Mutating a minibinder against a J domain-containing protein

The target was a J domain-containing protein from Percomorphaceae, possibly a single domain of it.

Target sequence: MCEAEGKDLYAVLGASSSDSAQQLRHRYQQLVLQYHPDRVRGQGSSESAVKKFLELDAAWRILRDESSRRQYDMQLRERQLKQDWPVDSTVCLEDMSWDEGENVFTFSCRCGGAFIEKQRGVVVCCDTCSLSLYLVKKGI

Starting binder sequence: PSKEEILLALLNKYYYAKSKKEKRRLRKRILRAILRIDPNGISEDQAEEISDRLINGLGGGQKDRNFAKNYIKLVILSILFEHELANQ

Predicted complex (target, then binder):
């Protein structure tokens, strides 16, 4: 549930989304040993260690399983694409206009330009400004 | 109830036990409860180490059950991981 607060689960493990399952397990193992109650000094150290362990365990439960990791990676990619691009809206391909003259799908930008889909991917940029759309295809 | 909750209940009984005989009997039950958490992955030597750490480190009457359960998980995992690294 700590991951629901916007934290990157890989960052919680000090890892990368490109790490193998074995590398992720090693990172988890190292962090659990680091927060061992006997190795944490200071007042309230056991409570702090358990709090950190809760974050580690939540991340590990998702990332240890290939199916849940794949689902998380898909969600993470979608979120990062929306955040890295000045996303104005999400548009289904069916909602775009077909331009018979150019044989492309188009969608008008509020700046007066257009988004032109040439089958390049899930993010389409306006041809005039830096705004972008996240393109969704039903059934695929 | 979860195996960690069963173990926590035994640890609380140990903390409040009034006689040395009762504490020794409860310690045996604690060892068996630890072994049941992972019968193929926890040795008797590891269970003794886990038992001692939990008895010495976790106070009785823990009102925060989530803290206590996760403390138990952390202690168990730490000891298992230490032994795993020692065997590499």
């Amino acid at each position: 549930m700590c991951e629901a607060e916007g934290k990157d689960l890989y960052a919680v493990l000090g890892a990368s989304s490109s790490d193998s399952a074995q590398q992720l397990r090693h990172r988890y193992q190292q962090l659990v040993l680091q927060y061992h109650p006997d190795r944490v000094r200071g007042q309230g150290s056991s409570e702090s260690a358990v709090k950190k362990f809760l974050e580690l365990d939540a991340a590990w439960r998702i990332l240890r399983d290939e199916s849940s990791r794949r689902q998380y990676d898909m969600q993470l990619r979608e979120r990062q694409l929306k955040q890295d691009w000045p996303v104005d809206s999400t548009v289904c391909l069916e909602d775009m206009s077909w331009d018979e003259g150019e044989n492309v799908f188009t969608f008008s930008c509020r700046c007066g330009g257009a988004f032109i889909e040439k089958q390049r991917g899930v993010v389409v940029c306006c041809d005039t400004c830096s705004l972008s759309l996240y393109l969704v295809k039903k059934g695929i | 109830p979860s195996k960690e909750e069963i173990l926590l209940a035994l640890l609380n009984k140990y903390y409040y036990a009034k006689s040395k005989k009762e504490k020794r009997r409860l310690r045996k039950r604690i060892l068996r409860a630890i072994l049941r958490i992972d019968p193929n992955g926890i040795s008797e030597d590891q269970a003794e180490e886990i038992s001692d750490r939990l008895i010495n480190g976790l106070g009785g009457g823990q009102k925060d059950r989530n803290f206590a359960k996760n403390y138990i998980k952390l202690v168990i995992l730490s000891i298992l991981f230490e032994h795993e690294l020692a065997n590499q």

Every structure here, and every gain, loss or lack of change, was estimated by computation rather than measured.

The first variant carried E5D, at a position in binder helix 1 with no steady target contact. It was predicted to be tolerated, and the starting design remained the current lead. The aspartate kept the charge and also stayed clear of the target.

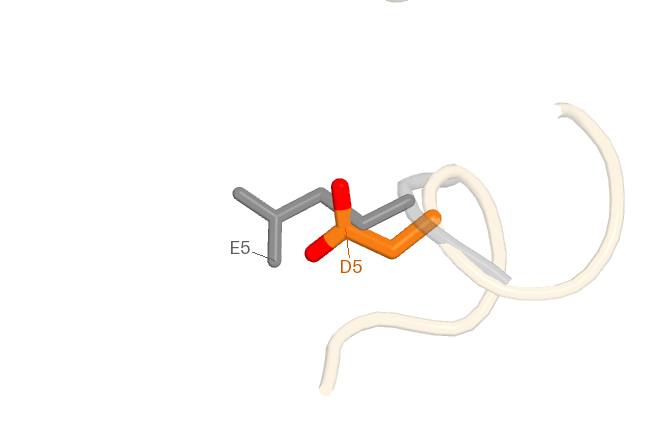
Binder mutation E5D, with the old side chain gray and the new one orange; target residues, blue in these close-ups, are too distant to appear. Each close-up shows one of several predicted models, with close polar atoms joined by dashes; a bond that most other predictions lack is treated as absent in the text.

K18S, K20E and D52E changed a binder loop, helix 2 and helix 3, all at positions without steady target contacts. The variant scored above the current lead and replaced it. The new residues made no steady contacts either, but binder K73 gained a salt bridge with target D57. Any benefit was presumably indirect and could not be assigned to one mutation.

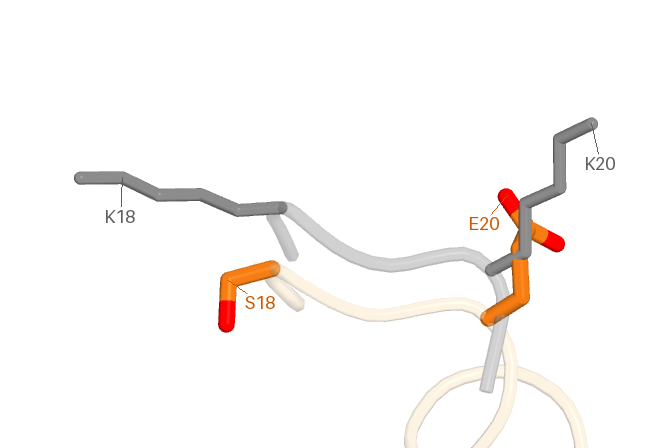
Binder mutations K18S and K20E, with no target residue near enough to draw.

K63R, F67Y and L74F came together in binder helix 4. K63 had no steady partner, F67 lay against target S46, E47 and V50, and L74 against target Y35, P37 and F53. The set was predicted to be very damaging. No reliable placement of the binder emerged, so crowding by the larger residue at 74 was only a possibility.

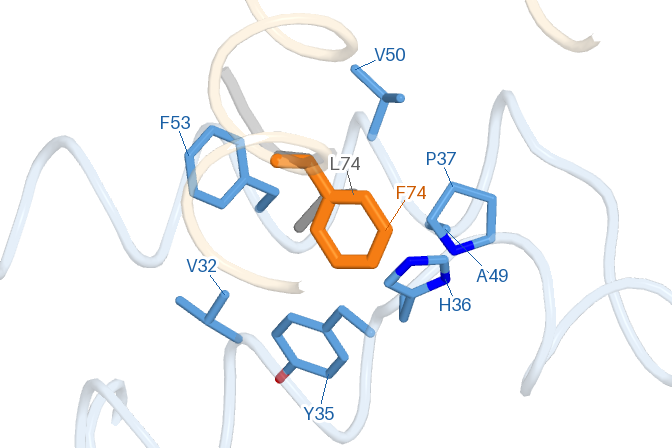
Binder L74F laid onto the earlier pose, near target Y35, P37 and F53.

L74A shrank that same leucine, which touched target Y35, P37 and F53. It was predicted to be advantageous and was carried forward. Alanine still reached P37 and F53, while target D38 exchanged its salt bridge with binder R53 for one with binder K23 and gained a hydrogen bond from binder Y14. A small side chain may have let the helix settle more comfortably against the target.

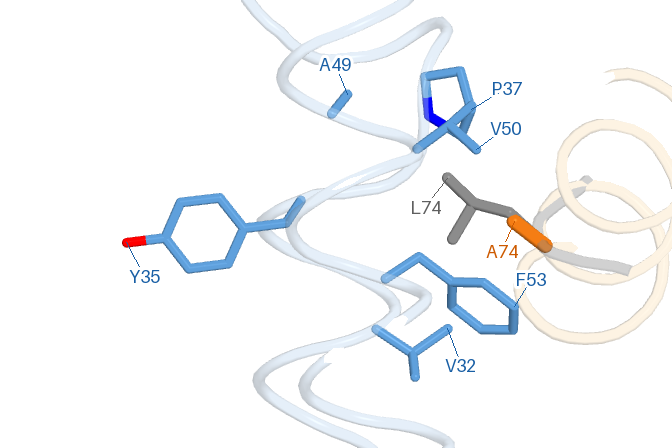
Binder L74A beside target Y35, P37 and F53.

A17T altered a binder loop residue with no lasting target contact. Predicted to be harmless, it left the current lead in place. Threonine likewise stayed off the interface.

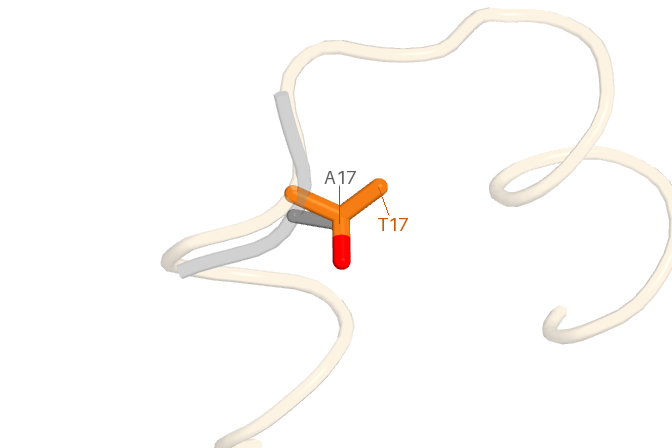
Binder A17T, with no target residue within drawing range.

The next variant combined E20S, N66T and N70D. Of the old binder residues, only N70 touched the target steadily, at F53 and L54. This combination was inferior by the score. D70 kept target L54 and paired with target K51, but the binder shifted and its E44 and D45 lost salt bridges to target R25 and R64. The new ion pair apparently did not compensate.

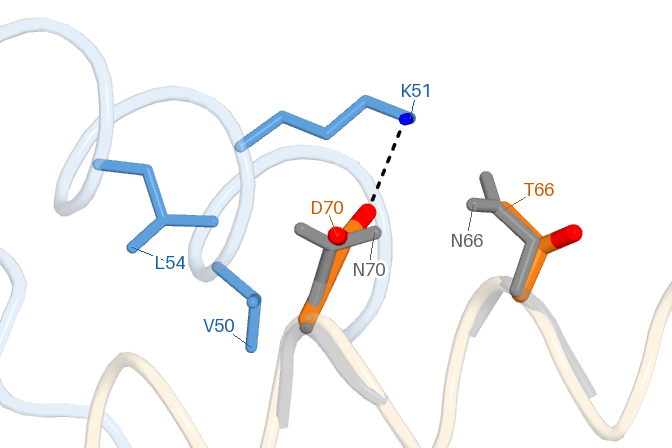
Binder N70D and N66T near target V50, K51 and L54, with the two binders superimposed.

E20P put proline at a binder helix 2 position lacking steady target contacts. The variant scored level with the current lead and was not kept. Proline found no partner, and a few contacts elsewhere lapsed, including binder E44 with target R25, at no evident cost.

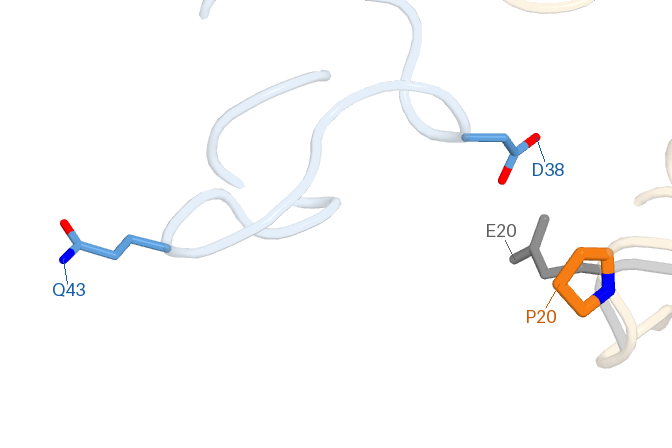
Binder E20P with target D38 and Q43.

N70D was then made alone, replacing the binder asparagine that rested on target F53 and L54. It was expected to hurt. Aspartate retained only L54, the binder shifted, and the bridges from binder E44 and D45 to target R25 and R64 again broke. A negative charge probably suited this nonpolar patch poorly, and it could account for the earlier loss when combined with E20S and N66T.

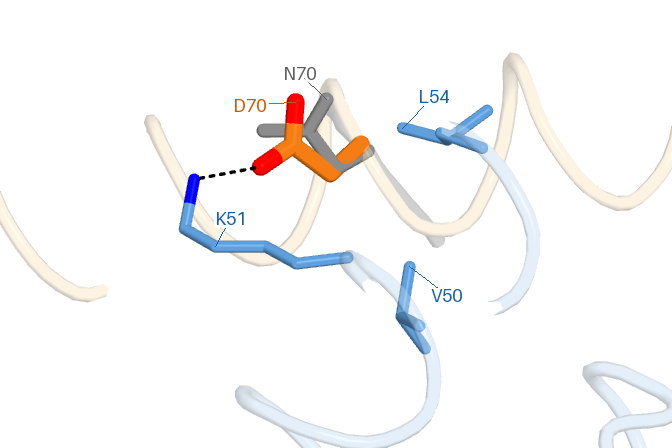
Binder N70D near target V50, K51 and L54, with the two binders superimposed.

N70W, A74I and E84F placed larger nonpolar groups along binder helix 4. N70 had touched target F53 and L54, A74 target P37 and F53, and E84 had formed a salt bridge with target R25 and a hydrogen bond with target Q29. The variant scored far below the current lead. The binder moved to another surface, around target M74, L81, W85 and V123, suggesting that the original site could not accept these changes together.

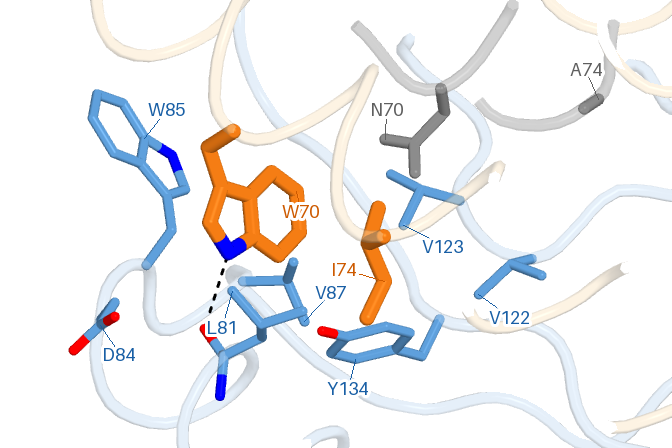
Binder N70W and A74I near target L81, W85 and V123, with the two binders superimposed.

E44K reversed a charge in binder helix 3, where the glutamate bridged target R25 and R64 and hydrogen-bonded to target W60. This mutation was predicted to be very harmful. Lysine merely lay against target R61, the binder shifted, and binder D45 lost target R64 as well. This arginine-rich region most likely needed an acidic partner.

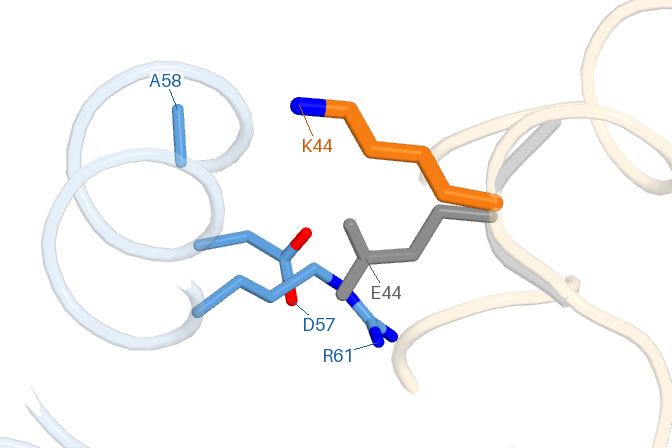
Binder E44K near target D57, A58 and R61, with the two binders superimposed.

K23L, E44D and D45S followed. Binder K23 had paired with target D38, E44 with target R25 and R64, and D45 with target R64. Together they were expected to hurt badly. In a shifted pose, L23 touched target R41 and S45 had no steady partner, while D44 bridged target R61 but sat near the like charge of target D57. Glutamate's longer reach may have mattered, although the removal of the other charges could equally explain the loss.

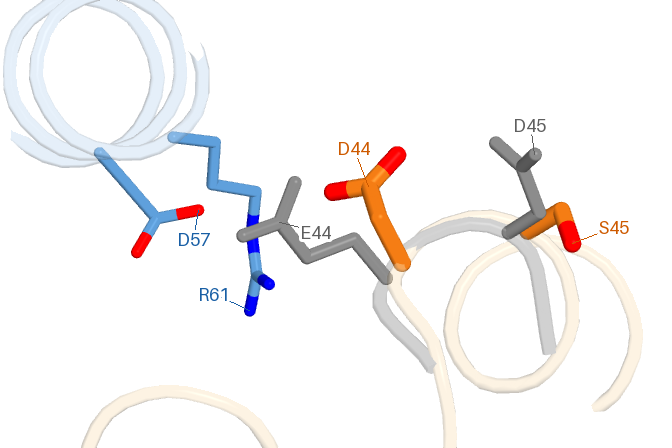
Binder E44D and D45S near target D57 and R61, with the two binders superimposed.

Y14F, E44S and Y71I were tried next. Both binder tyrosines hydrogen-bonded to target D38, Y71 also covered target P37 and V50, and E44 engaged target R25, W60 and R64. The result was far inferior by the score. The binder shifted, leaving F14 just grazing D38, I71 on V50 alone and S44 against target R61. Losing the hydroxyls and the acid plausibly undermined separate polar patches at once.

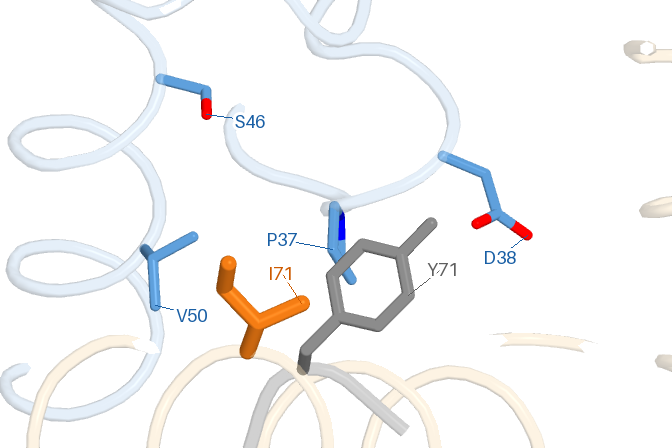
Binder Y71I beside target P37, D38, S46 and V50.

N70R, L77F and F81L changed the contact face of binder helix 4. N70 had met target F53 and L54, L77 target F53, and F81 target Y28, Q29, V32 and L33. They were predicted to be severely damaging. The binder had no dependable pose, so no new contacts could be read, though leucine might have underfilled the broad patch that F81 covered.

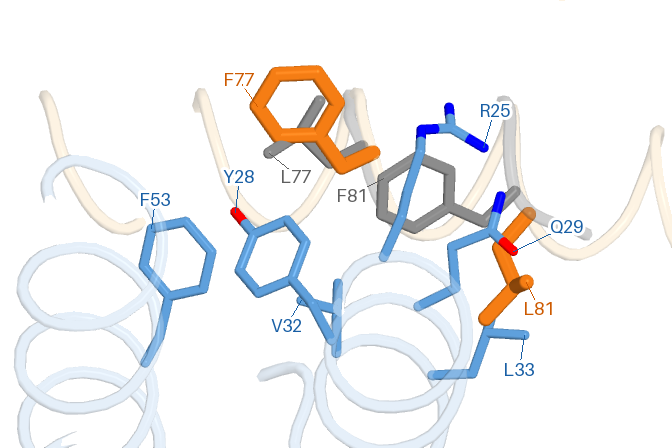
Binder F81L and L77F laid onto the earlier pose, near target Y28, Q29, V32, L33 and F53.

L54F enlarged a residue in binder helix 3 that made no steady target contact. It scored below the current lead. The phenylalanine also stayed off the target, yet the binder shifted and its E44 and D45 lost their bridges to target R25 and R64. The ring may have disturbed the binder's own packing.

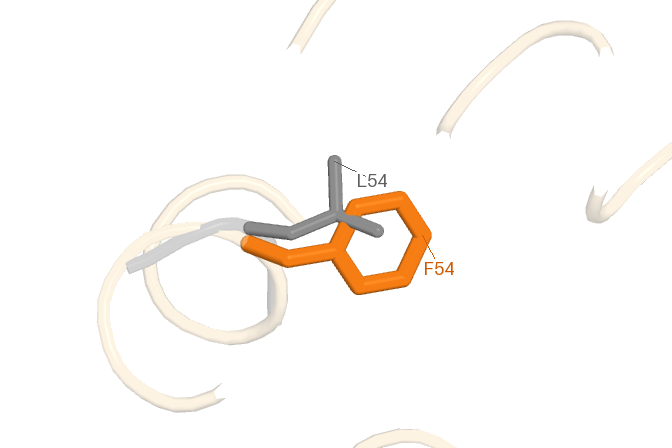
Binder L54F with the two binders superimposed and no target residue close enough to show.

G60K, F67Y and N70Y were made together. Binder G60 sat in a loop without steady contacts, F67 touched target S46, E47 and V50, and N70 target F53 and L54. The set was predicted to be tolerated and was not adopted. K60 found no partner, Y67 kept E47 and V50, and Y70 kept F53 and L54. Tyrosine at 67 thus seemed an unlikely sole cause of the earlier loss with K63R and L74F.

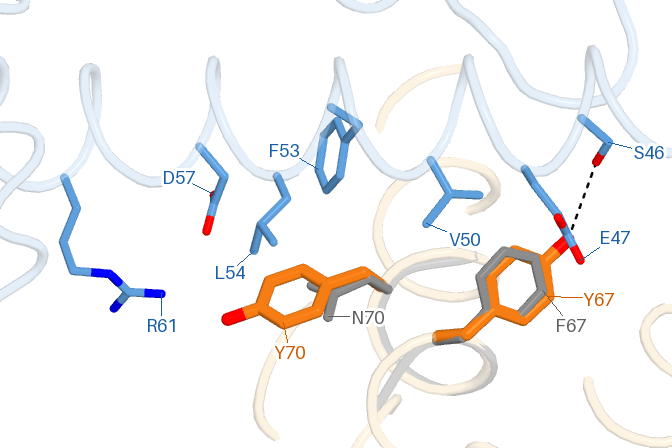
Binder F67Y and N70Y near target S46, E47, V50, F53 and L54.

N70Y alone replaced the binder asparagine on target F53 and L54. It was neither superior nor inferior by the score, so the current lead stood. Tyrosine preserved both contacts, suggesting that the charge of aspartate mattered more here than side-chain size.

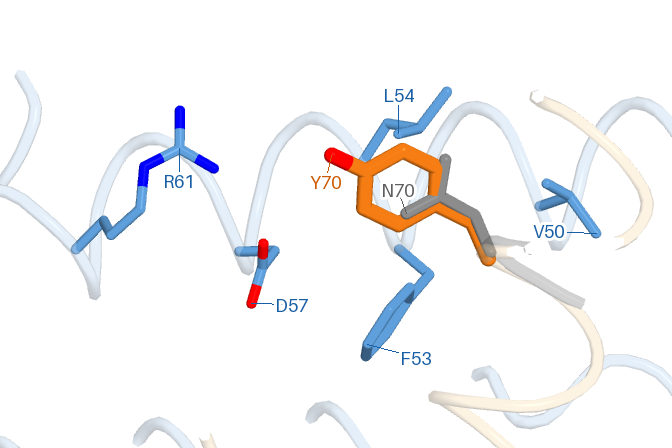
Binder N70Y beside target V50, F53 and L54.

Another variant carried F67H, Y71F and K73N. Binder F67 had contacted target S46, E47 and V50, Y71 target P37, D38 and V50, and K73 target F53 and D57, while lying near the like charge of target R61. It scored far below the current lead. The binder relocated, with H67 on target W85 and the other new residues making only glancing contact. Altering several helix 4 anchors together probably cost it the original site.

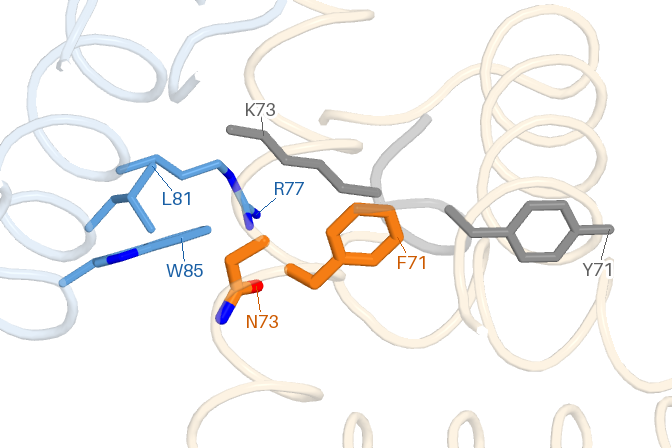
Binder K73N and Y71F near target R77, L81 and W85, with the two binders superimposed.

E20F, A74L and E84R changed an uncontacted binder position, the alanine on target P37 and F53, and the glutamate engaging target R25 and Q29. The combination was predicted to be very harmful, and no trustworthy pose was found. Earlier leads had bound in the models with leucine at 74, so repulsion between binder R84 and target R25 was a reasonable, though unisolated, suspect.

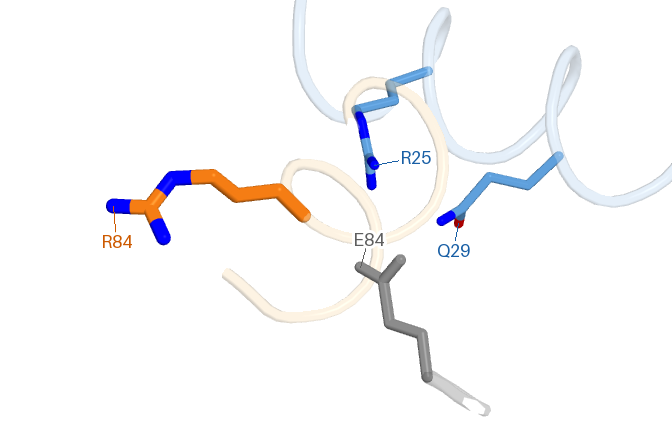
Binder E84R laid onto the earlier pose, beside target R25 and Q29.

Y14K, E48D and K73H touched binder helices 1, 3 and 4. Y14 had hydrogen-bonded to target D38, and E48 lay near the like charge of target D57. K73 rested on target F53 and bridged D57, but was close to positive target R61. The variant was predicted to be helpful and became the current lead. K14 formed a salt bridge with D38, D48 formed one with R61, and H73 kept F53. Binder R27 also paired with D38, as binder K23 and Y71 let go of it. Better charge matching probably contributed, though no mutation could be credited alone.

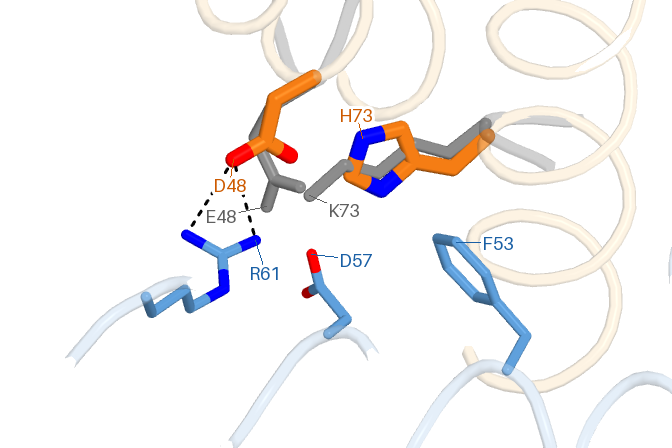
Binder K73H and E48D near target F53, D57 and R61.

This variant was the best overall and scored far above the start, with a confidently predicted interface. It carried Y14K, K18S, K20E, E48D, D52E, K73H and L74A.

Final binder sequence: PSKEEILLALLNKKYYASSEKEKRRLRKRILRAILRIDPNGISEDQADEISERLINGLGGGQKDRNFAKNYIHAVILSILFEHELANQ

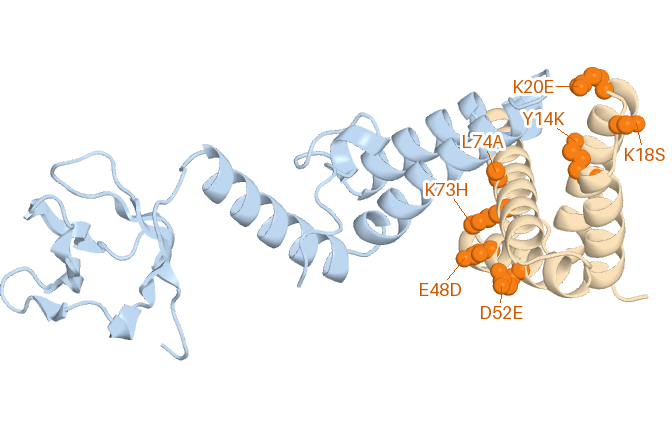
The final complex, with the target pale blue, the binder pale orange and side chains that differ from the start as orange spheres.

For this target, the predictions favored a largely nonpolar face on binder helix 4. Aromatic residues at 67 and 71 covered target V50, H73 and L77 met target F53, and F81 spanned target Y28, Q29, V32 and L33. Position 74, against target P37 and F53, did best with a small alanine, while position 70 accepted neutral asparagine or tyrosine.

Around this face, the predictions favored complementary charges: binder E44 and E84 for target R25, D45 for target R64, D48 for target R61, and K14 and R27 for target D38. Single mutations argued against lysine at binder 44, aspartate at 70 and phenylalanine at 54. Combined mutations suggested, less firmly, avoiding bulk at 74, a smaller residue at 81 and the loss of the acid at 84.